The target is a stress-response A/B barrel domain-containing protein from Flavobacteriales, and the sequence shown may be a single domain of it.

Target sequence: MKKLTFLILLLTAVSNYAQKESIEAPLLHSVYFWLENPNSTTDQAAFEAAIQKLIITNPQGLRSYLGKPARTELREVVDNSYTYAYIMTFESREAEAAYQTDPTHLRFIDEAQHLWKKVVVYDAVPIMD

Starting binder, a nanobody: DVQLVESGGGLVQAGGSLRLSCAASGFTFDDYKMYWGRQAPGKGREWVSGILPRGSIKAYASSVKGRFTISRDNAKNTLYLQMNNLKPEDTALYYCARVIRTGPPNADSEYWGQGTQVTVSS

This is the structural model for those sequences.
């Protein structure tokens, strides 16, 4: 009785431990922006204000990250040319589609689209189940 | 039960500062994004500021940006609003809100506290 209970708790603990190290994202929406004027502090402030408001007010996004190039040691595969990295997770493809037409996203486009010259999007789903 | 209790309001002269607090209980505070909102006499509720669960991203209404700072202390289950350079237009009842998803995936809803009054005299 006690040995079975201990074994069940141990298996549960191991499972939870492994799960803590993975990013849980049913859909991972990764976006890289190249600003027209990447060294303009005015444009940086305007873009950051607009995208932070999008992240805070948008109802479809689950988790988010906003960053700049980390400037890790240069290697052929390292691209530090973008200005901002923006990552948002969604519960489904349908949620991502709703995001694209949501008033909060349309406002972001209206306020900020003139600030960038290039955007690249990588949408991904988990390879498991 | 979920409770949100705002405090730190009061009467202050224009140009002054106040720090509002929102004590949260009855839920896992650091799982939720939080808002501050306000309601001036005779007006509808206005969104003021928001913050992600871990505090990594913050946003402000254009009317308060540069003057107000939102923050949170997840160890104390407390949300804050530092209000500087206050103006008579900032006079309102200030509410904190827990933001949750309800119904379809594109919907959010809010649970509001009772509010704390801020009155800014000219």
């Amino acid at each position: 009785m006690k040995k079975l209970t201990f074994l069940i708790l141990l298996l549960t603990a191991v499972s939870n431990y492994a799960q803590k190290e993975s990013i849980e994202a049913p859909l991972l929406h990764s976006v890289y922006f190249w600003l027209e004027n990447p060294n303009s502090t005015t444009d940086q402030a305007a873009f950051e204000a607009a995208i932070q408001k999008l992240i805070i007010t948008n109802p479809q996004g689950l988790r988010s990250y906003l960053g700049k190039p980390a400037r890790t040691e240069l290697r052929e595969v390292v691209d530090n040319s973008y200005t901002y990295a923006y990552i948002m997770t969604f519960e489904s493809r349908e949620a991502e589609a709703a995001y694209q037409t949501d008033p909060t996203h349309l406002r972001f486009i209206d306020e900020a689209q003139h600030l960038w010259k290039k955007v690249v999007v990588y949408d991904a789903v988990p390879i498991m189940d | 039960d979920v409770q949100l209790v705002e405090s730190g309001g009061g009467l202050v002269q224009a140009g002054g500062s106040l720090r509002l607090s929102c004590a949260a209980s009855g839920f896992t505070f650091d799982d939720y994004k939080m808002y501050w909102g306000r309601q001036a006499p005779g007006k509808g509720r206005e969104w003021v500021s928001g913050i992600l669960p871990r505090g990594s991203i913050k946003a402000y209404a254009s009317s308060v940006k540069g003057r107000f700072t939102i923050s949170r202390d997840n160890a104390k289950n407390t949300l804050y609003l530092q209000m500087n350079n206050l103006k008579p237009e900032d006079t309102a009842l200030y509410y904190c809100a827990r933001v949750i998803r309800t119904g379809p995936p594109n919907a959010d809803s809010e649970y509001w506290g009772q509010g704390t009054q801020v009155t800014v005299s000219s």

The site includes a target helix carrying Gln52, Ile55, Ile56 and Thr57, the following Asn58 to Gly61 loop, Leu62, and a patch between Glu91 and Asp102. All structures here are predicted, and every effect comes from comparing computed interfaces, with nothing measured. Numbering runs sequentially along each chain, not by an antibody scheme. Each step modifies the template, meaning the best design so far.

Step 1. Binder Gly50, in CDR2, grazes target Ile56, while Asp108, in CDR3, rests against target Pro59. Is binding preserved, improved or reduced following p.Gly50Leu + p.Asp108Ser?

Result: Greatly reduced, by prediction. The binder can no longer be placed with confidence. Leucine may not fit where glycine sat, though either substitution could be responsible.

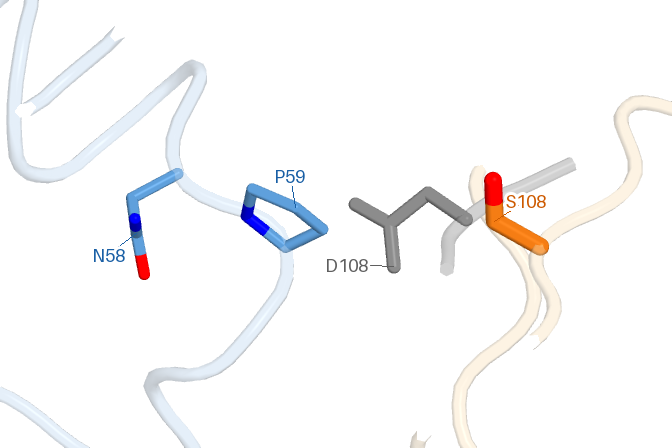
Substitution p.Asp108Ser overlaid on the template's pose, with the old side chain gray, the new one orange, and target Asn58 and Pro59 blue. Only one of the repeated predictions is pictured each time, with dashes for its possible hydrogen bonds; only those that persist from model to model count as bonds in the text.

Step 2. Binder Ile57, in CDR2, lies against target Gln52, Ile55 and Ile56; Gly103, in CDR3, has no stable contact. What would you predict for target engagement after p.Ile57Leu + p.Gly103Thr?

Result: Stronger engagement is predicted, and this becomes the template. Leu57 keeps the same partners, while Thr103 hydrogen-bonds to target Glu91 and touches Glu94 and Ala95. The pose shifts: binder Val99 meets target Thr57 and Pro59, binder Lys33 moves a backbone hydrogen bond from target Ile56 to Ile55, and binder Ala59 leaves target Lys53 and Ile56. The wider CDR3 footprint or leucine's different branching could explain the gain.

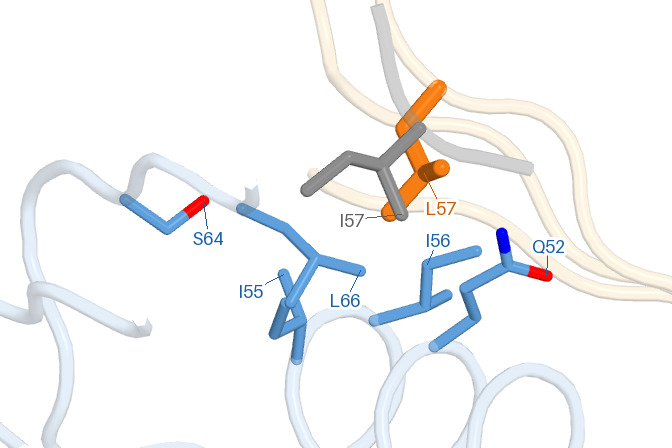
Substitution p.Ile57Leu beside target Gln52, Ile55 and Ile56.

Step 3. Binder Gly50 still brushes target Ile56, and Ser109, in CDR3, contacts target Pro59. Would you rate p.Gly50Phe + p.Ser109Pro as positive, negative or null for affinity?

Result: Strongly negative, as modelled. No reliable pose emerges. The aromatic ring may crowd the target helix, or proline may distort CDR3.

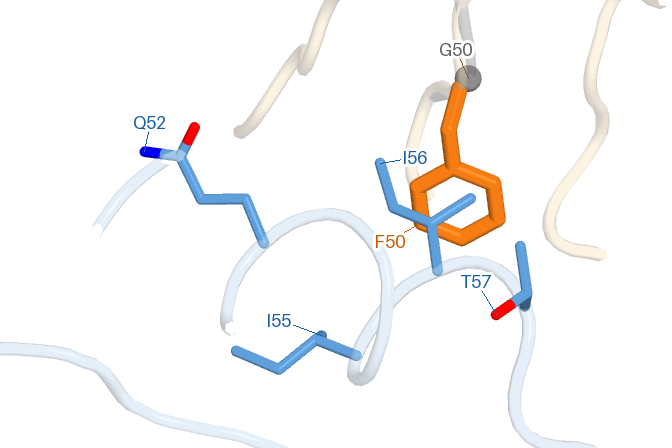
Substitution p.Gly50Phe overlaid on the template's pose, near target Ile55, Ile56 and Thr57.

Step 4. Binder Lys33, in CDR1, hydrogen-bonds to the target backbone at Ile55 and Asn58 and leans on Ile56. Binder Lys58 skims target Gln52 and Ile56, and binder Arg101 touches target Leu62. After p.Lys33His + p.Lys58Trp + p.Arg101Met, does the nanobody bind more or less avidly?

Result: Far less avidly, the prediction suggests, with no trustworthy placement. Histidine probably cannot reach backbone carbonyls as lysine's long, charged side chain does, but the three effects cannot be separated.

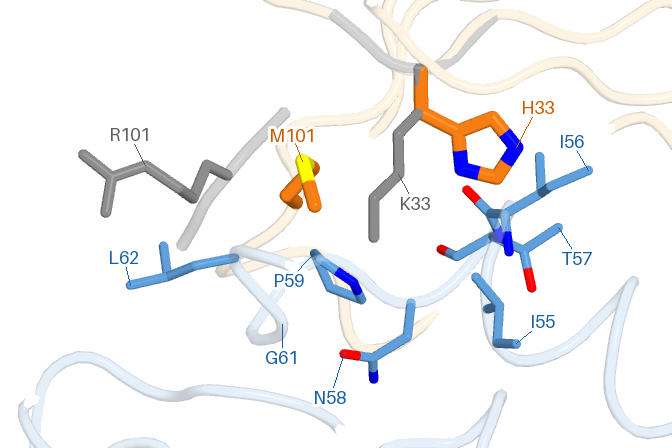
Substitutions p.Lys33His + p.Arg101Met overlaid on the template's pose, near target Ile55, Asn58 and Leu62.

Step 5. In CDR3, Ile100 grazes target Pro59, Thr103 engages target Glu91, Glu94 and Ala95, and Pro105 sits on target Ala98. Would you expect p.Ile100Phe + p.Thr103Leu + p.Pro105Asn to help?

Result: No, it is expected to hinder engagement severely. Phe100 meets target Pro59, but Leu103 only touches target Glu91, without a hydrogen bond. Asn105 has no lasting partner, and binder Ser109 loses target Pro59. Together these changes may loosen the loop's fit.

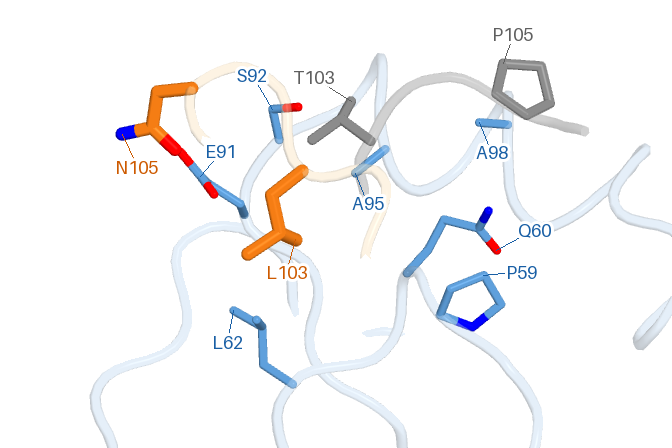
Substitutions p.Thr103Leu + p.Pro105Asn with target Glu91, Ala95 and Ala98.

Step 6. Binder Leu57 covers target Gln52, Ile55 and Ile56. Is binding preserved, improved or reduced following p.Leu57Lys?

Result: Predicted binding is sharply reduced. This substitution alone leaves the pose uncertain, plausibly because a charged group is poorly suited to lying against two hydrophobic isoleucines.

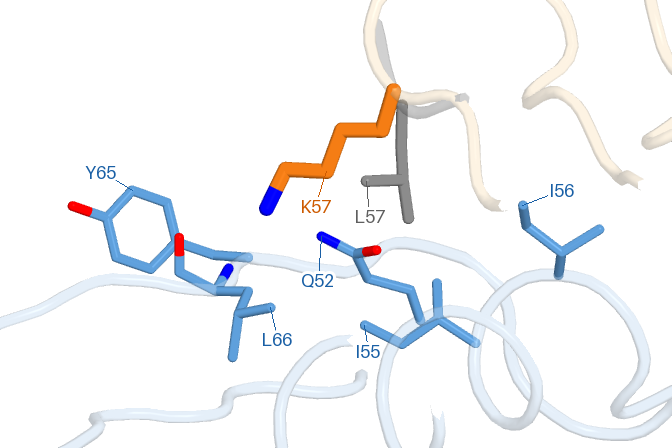
Substitution p.Leu57Lys overlaid on the template's pose, beside target Gln52, Ile55 and Ile56.

Step 7. Binder Gly50 just reaches target Ile56. Thr102, in CDR3, presses against target Pro59 and shares a backbone-to-backbone hydrogen bond with it. What consequence would you predict for p.Gly50Ser + p.Thr102Val?

Result: Much weaker engagement is predicted, without a dependable pose. Even serine may be too large at binder position 50, or threonine's hydroxyl may matter, since valine is similar in shape but lacks it.

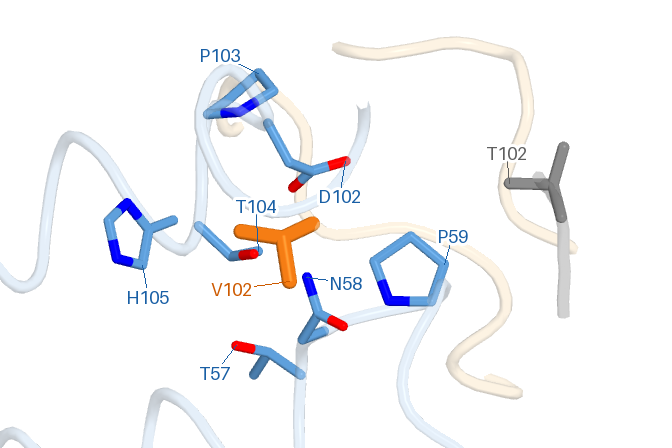
Substitution p.Thr102Val overlaid on the template's pose, near target Asn58, Pro59 and Asp102.

Step 8. Binder Leu57 rests on target Gln52, Ile55 and Ile56, and binder Arg101 on target Leu62. Is p.Leu57Tyr + p.Arg101Glu positive, negative or null for affinity?

Result: Heavily negative in the computed comparison. The binder finds no convincing position. Tyrosine's bulk and the charge reversal in CDR3 are both possible causes.

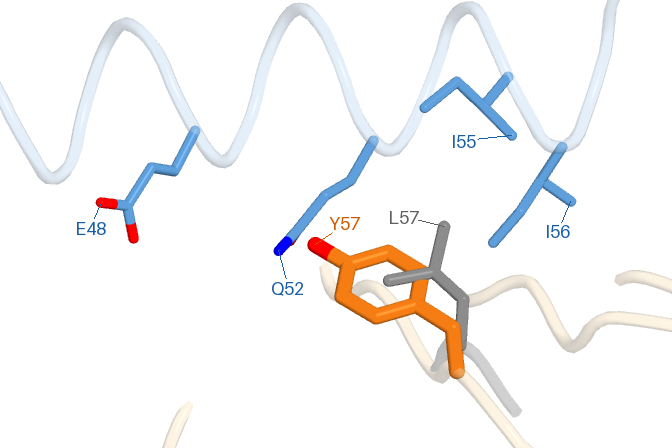
Substitution p.Leu57Tyr overlaid on the template's pose, near target Glu48, Gln52, Ile55 and Ile56.

Step 9. Binder Pro104, in CDR3, makes only glancing contact with target Gln60 and Ala98. After p.Pro104Ala, does the nanobody bind more or less avidly?

Result: More avidly, by prediction, so the template takes this substitution. The Ala104 backbone hydrogen-bonds to target Gln60, perhaps because alanine has the amide hydrogen and flexibility that proline lacks. Binder Thr103 loses its hydrogen bond to target Glu91 and its contact with Glu94, so these appear dispensable.

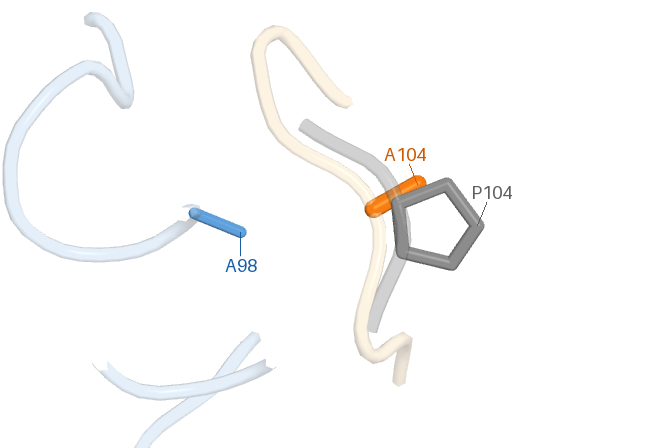
Substitution p.Pro104Ala beside target Ala98.

Step 10. Binder Ala107, in CDR3, touches target Pro59, while Tyr32 in CDR1 and Glu110 in CDR3 have no consistent target partner. Would you expect p.Tyr32Ser + p.Ala107Pro + p.Glu110Asp to help?

Result: Yes, it is predicted to help, and all three enter the template. Pro107 contacts target Pro59 and Asp102, and binder Thr103 settles against target Glu91. Ser32 and Asp110 remain without steady partners. Proline may hold the loop in a useful shape, although its contribution is not isolated.

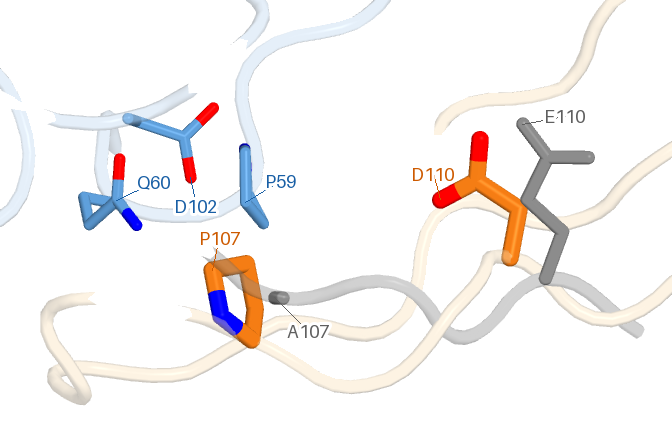
Substitutions p.Ala107Pro + p.Glu110Asp with target Pro59, Gln60 and Asp102.

Step 11. Binder Leu57 meets target Gln52, Ile55 and Ile56, and binder Thr102 both touches and hydrogen-bonds to target Pro59. Is binding preserved, improved or reduced following p.Leu57Phe + p.Thr102Gly?

Result: Modelled binding is greatly reduced. Phe57 retains those neighbors, while Gly102 keeps only the backbone bond. Binder Tyr35 gains target Thr57, but binder Leu52 loses target Ile55. The ring may disturb nearby packing, and glycine may slacken CDR3.

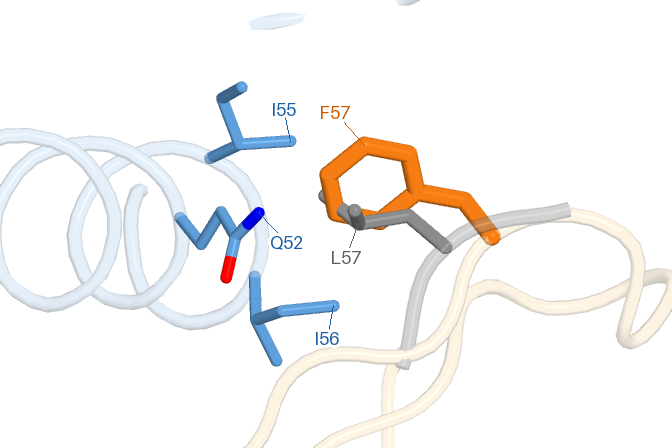
Substitution p.Leu57Phe against target Gln52, Ile55 and Ile56.

Step 12. Binder Gly50 lightly touches target Ile56, and Val99, in CDR3, sits against target Thr57 and Pro59. What would you predict for p.Gly50Lys + p.Val99Ile?

Result: Far weaker engagement is expected, and the pose becomes unreliable. Both substitutions add bulk, suggesting little spare room here; burying lysine's charge could also be costly.

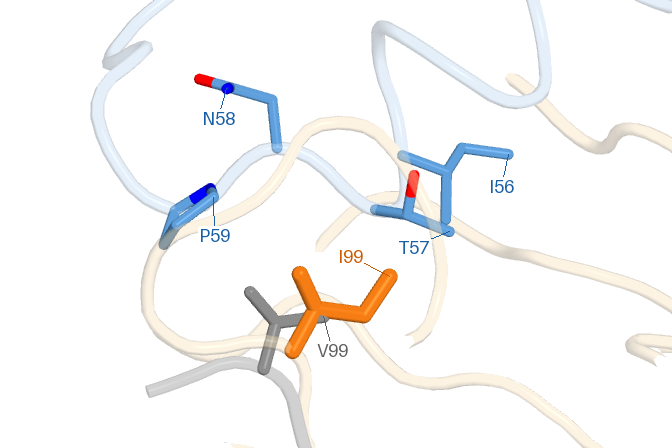
Substitution p.Val99Ile overlaid on the template's pose, near target Thr57 and Pro59.

Step 13. Binder Leu57 still lies on target Gln52, Ile55 and Ile56. How would you rate p.Leu57Tyr alone for affinity?

Result: Strongly negative, according to the prediction. Tyr57 touches the same residues, while binder Thr103 loses target Glu91. The contacts hardly explain so large a drop; a broad, flat ring may simply fit the helix less well than leucine.

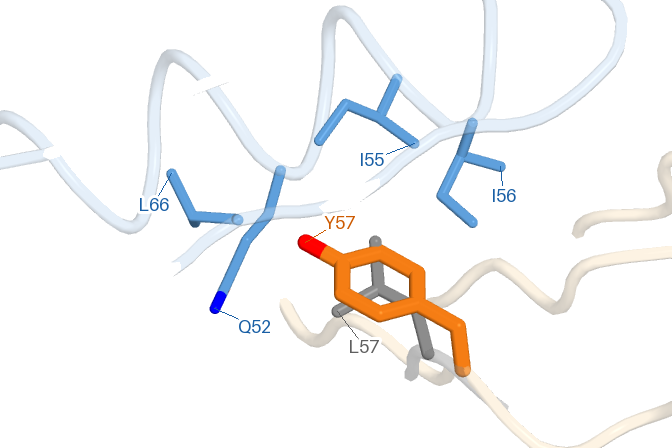
Substitution p.Leu57Tyr with target Gln52, Ile55, Ile56 and Leu66.

Step 14. Binder Ile51, in CDR2, skims target Ile56. In CDR3, Arg101 contacts target Leu62 and Thr102 holds target Pro59. After p.Ile51Val + p.Arg101Val + p.Thr102Met, is binding more or less avid?

Result: Less avid, as computed. Val51 and Met102 keep the earlier contacts, including the backbone bond, but Val101 only brushes target Pro59 and Leu62, and binder Thr103 leaves target Glu91. The shorter reach of Val101 may contribute.

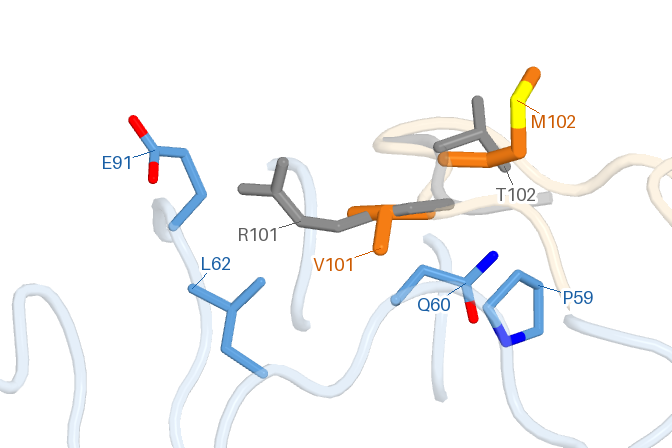
Substitutions p.Arg101Val + p.Thr102Met near target Pro59, Leu62 and Glu91.

Step 15. Binder Val99 contacts target Thr57 and Pro59, and binder Thr103 contacts target Glu91 and Ala95. Would you expect p.Val99Leu + p.Thr103Met to help?

Result: No, predicted engagement suffers badly, with no credible placement. Both side chains grow longer, and either may overfill a space suited to a compact residue.

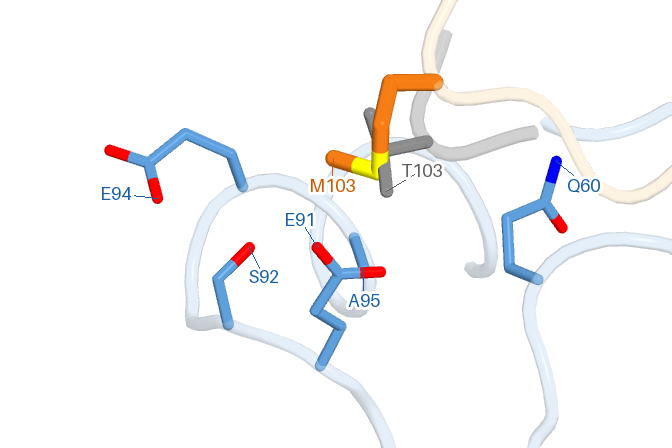
Substitution p.Thr103Met with target Glu91, Glu94 and Ala95.

Step 16. Binder Ile100 has only marginal contact with target Pro59. Is binding preserved, improved or reduced following p.Ile100Val?

Result: Roughly preserved, by prediction, and the template keeps isoleucine. Val100 is similarly peripheral, so the missing carbon probably contributes little.

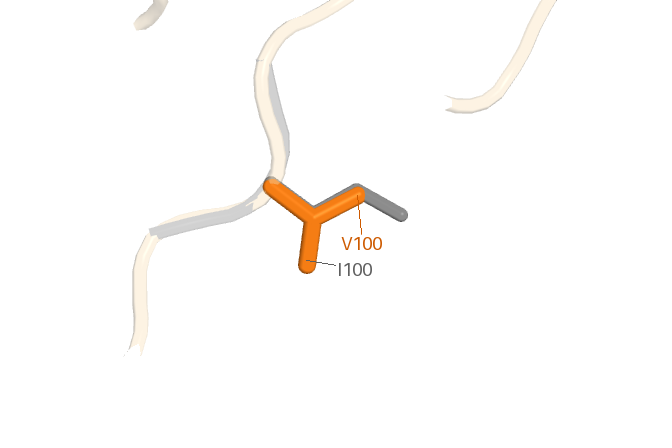
Substitution p.Ile100Val, with no target residue near enough to draw.

Step 17. Binder Ser109 has no stable target contact in the current template. What would you predict for p.Ser109Gly?

Result: Essentially no change in engagement is expected, and the template stands. Gly109 also lacks a partner, and a new contact between binder Asn106 and target Pro59 brings no evident benefit.

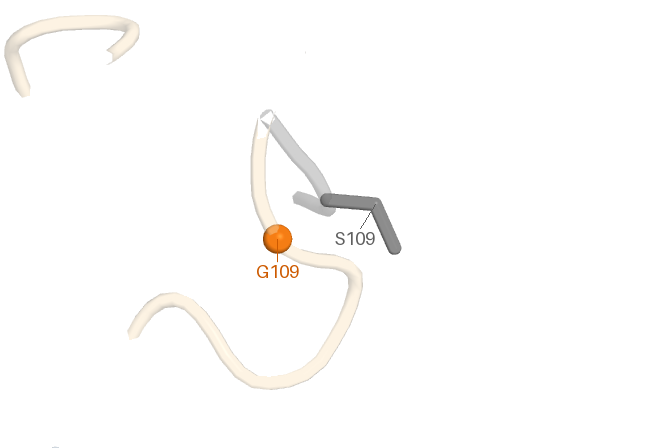
Substitution p.Ser109Gly, with no target residue within drawing range.

The best design is the template from step 10, predicted to bind far better than the start and modelled with a confident interface. It carries p.Tyr32Ser + p.Ile57Leu + p.Gly103Thr + p.Pro104Ala + p.Ala107Pro + p.Glu110Asp.

Final sequence: DVQLVESGGGLVQAGGSLRLSCAASGFTFDDSKMYWGRQAPGKGREWVSGILPRGSLKAYASSVKGRFTISRDNAKNTLYLQMNNLKPEDTALYYCARVIRTTAPNPDSDYWGQGTQVTVSS

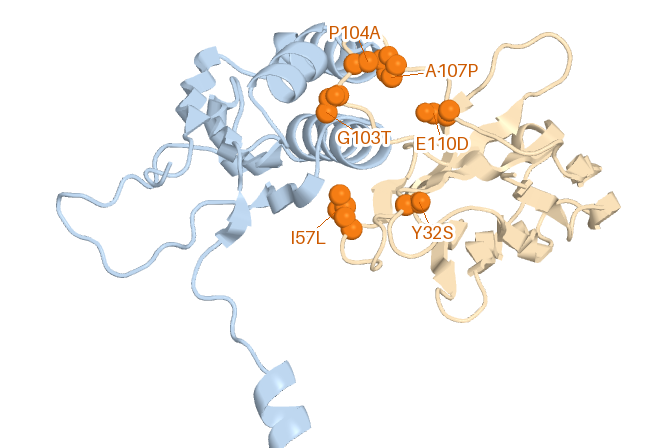
The final complex, with the target pale blue, the binder pale orange, and side chains that differ from the start as orange spheres.

What does this target want from a binder? The predictions favor aliphatic side chains, binder Leu52 and Leu57, against target Ile55 and Ile56, with framework Trp47 on target Lys53 and Thr57. They favor compact residues around target Pro59, supplied by binder Val99, Thr102 and Pro107. Binder Lys33 provides a long hydrogen-bond donor to the target backbone at Ile55, Asn58 and Gly61, while the backbones of binder Thr102 and Ala104 bond to target Pro59 and Gln60. Elsewhere in CDR3, long Arg101 reaches target Leu62, small Thr103 meets target Glu91 and Ala95, and Pro105 covers target Ala98.

The clearest predicted preferences in the binder are leucine over lysine or tyrosine at position 57, and alanine over proline at 104. Positions 100 and 109 tolerate slight trimming. Replacing Gly50, Lys33, Arg101 or Thr102, or enlarging Val99 or Thr103, looks best avoided, although those changes appear only in combinations and their individual costs remain uncertain.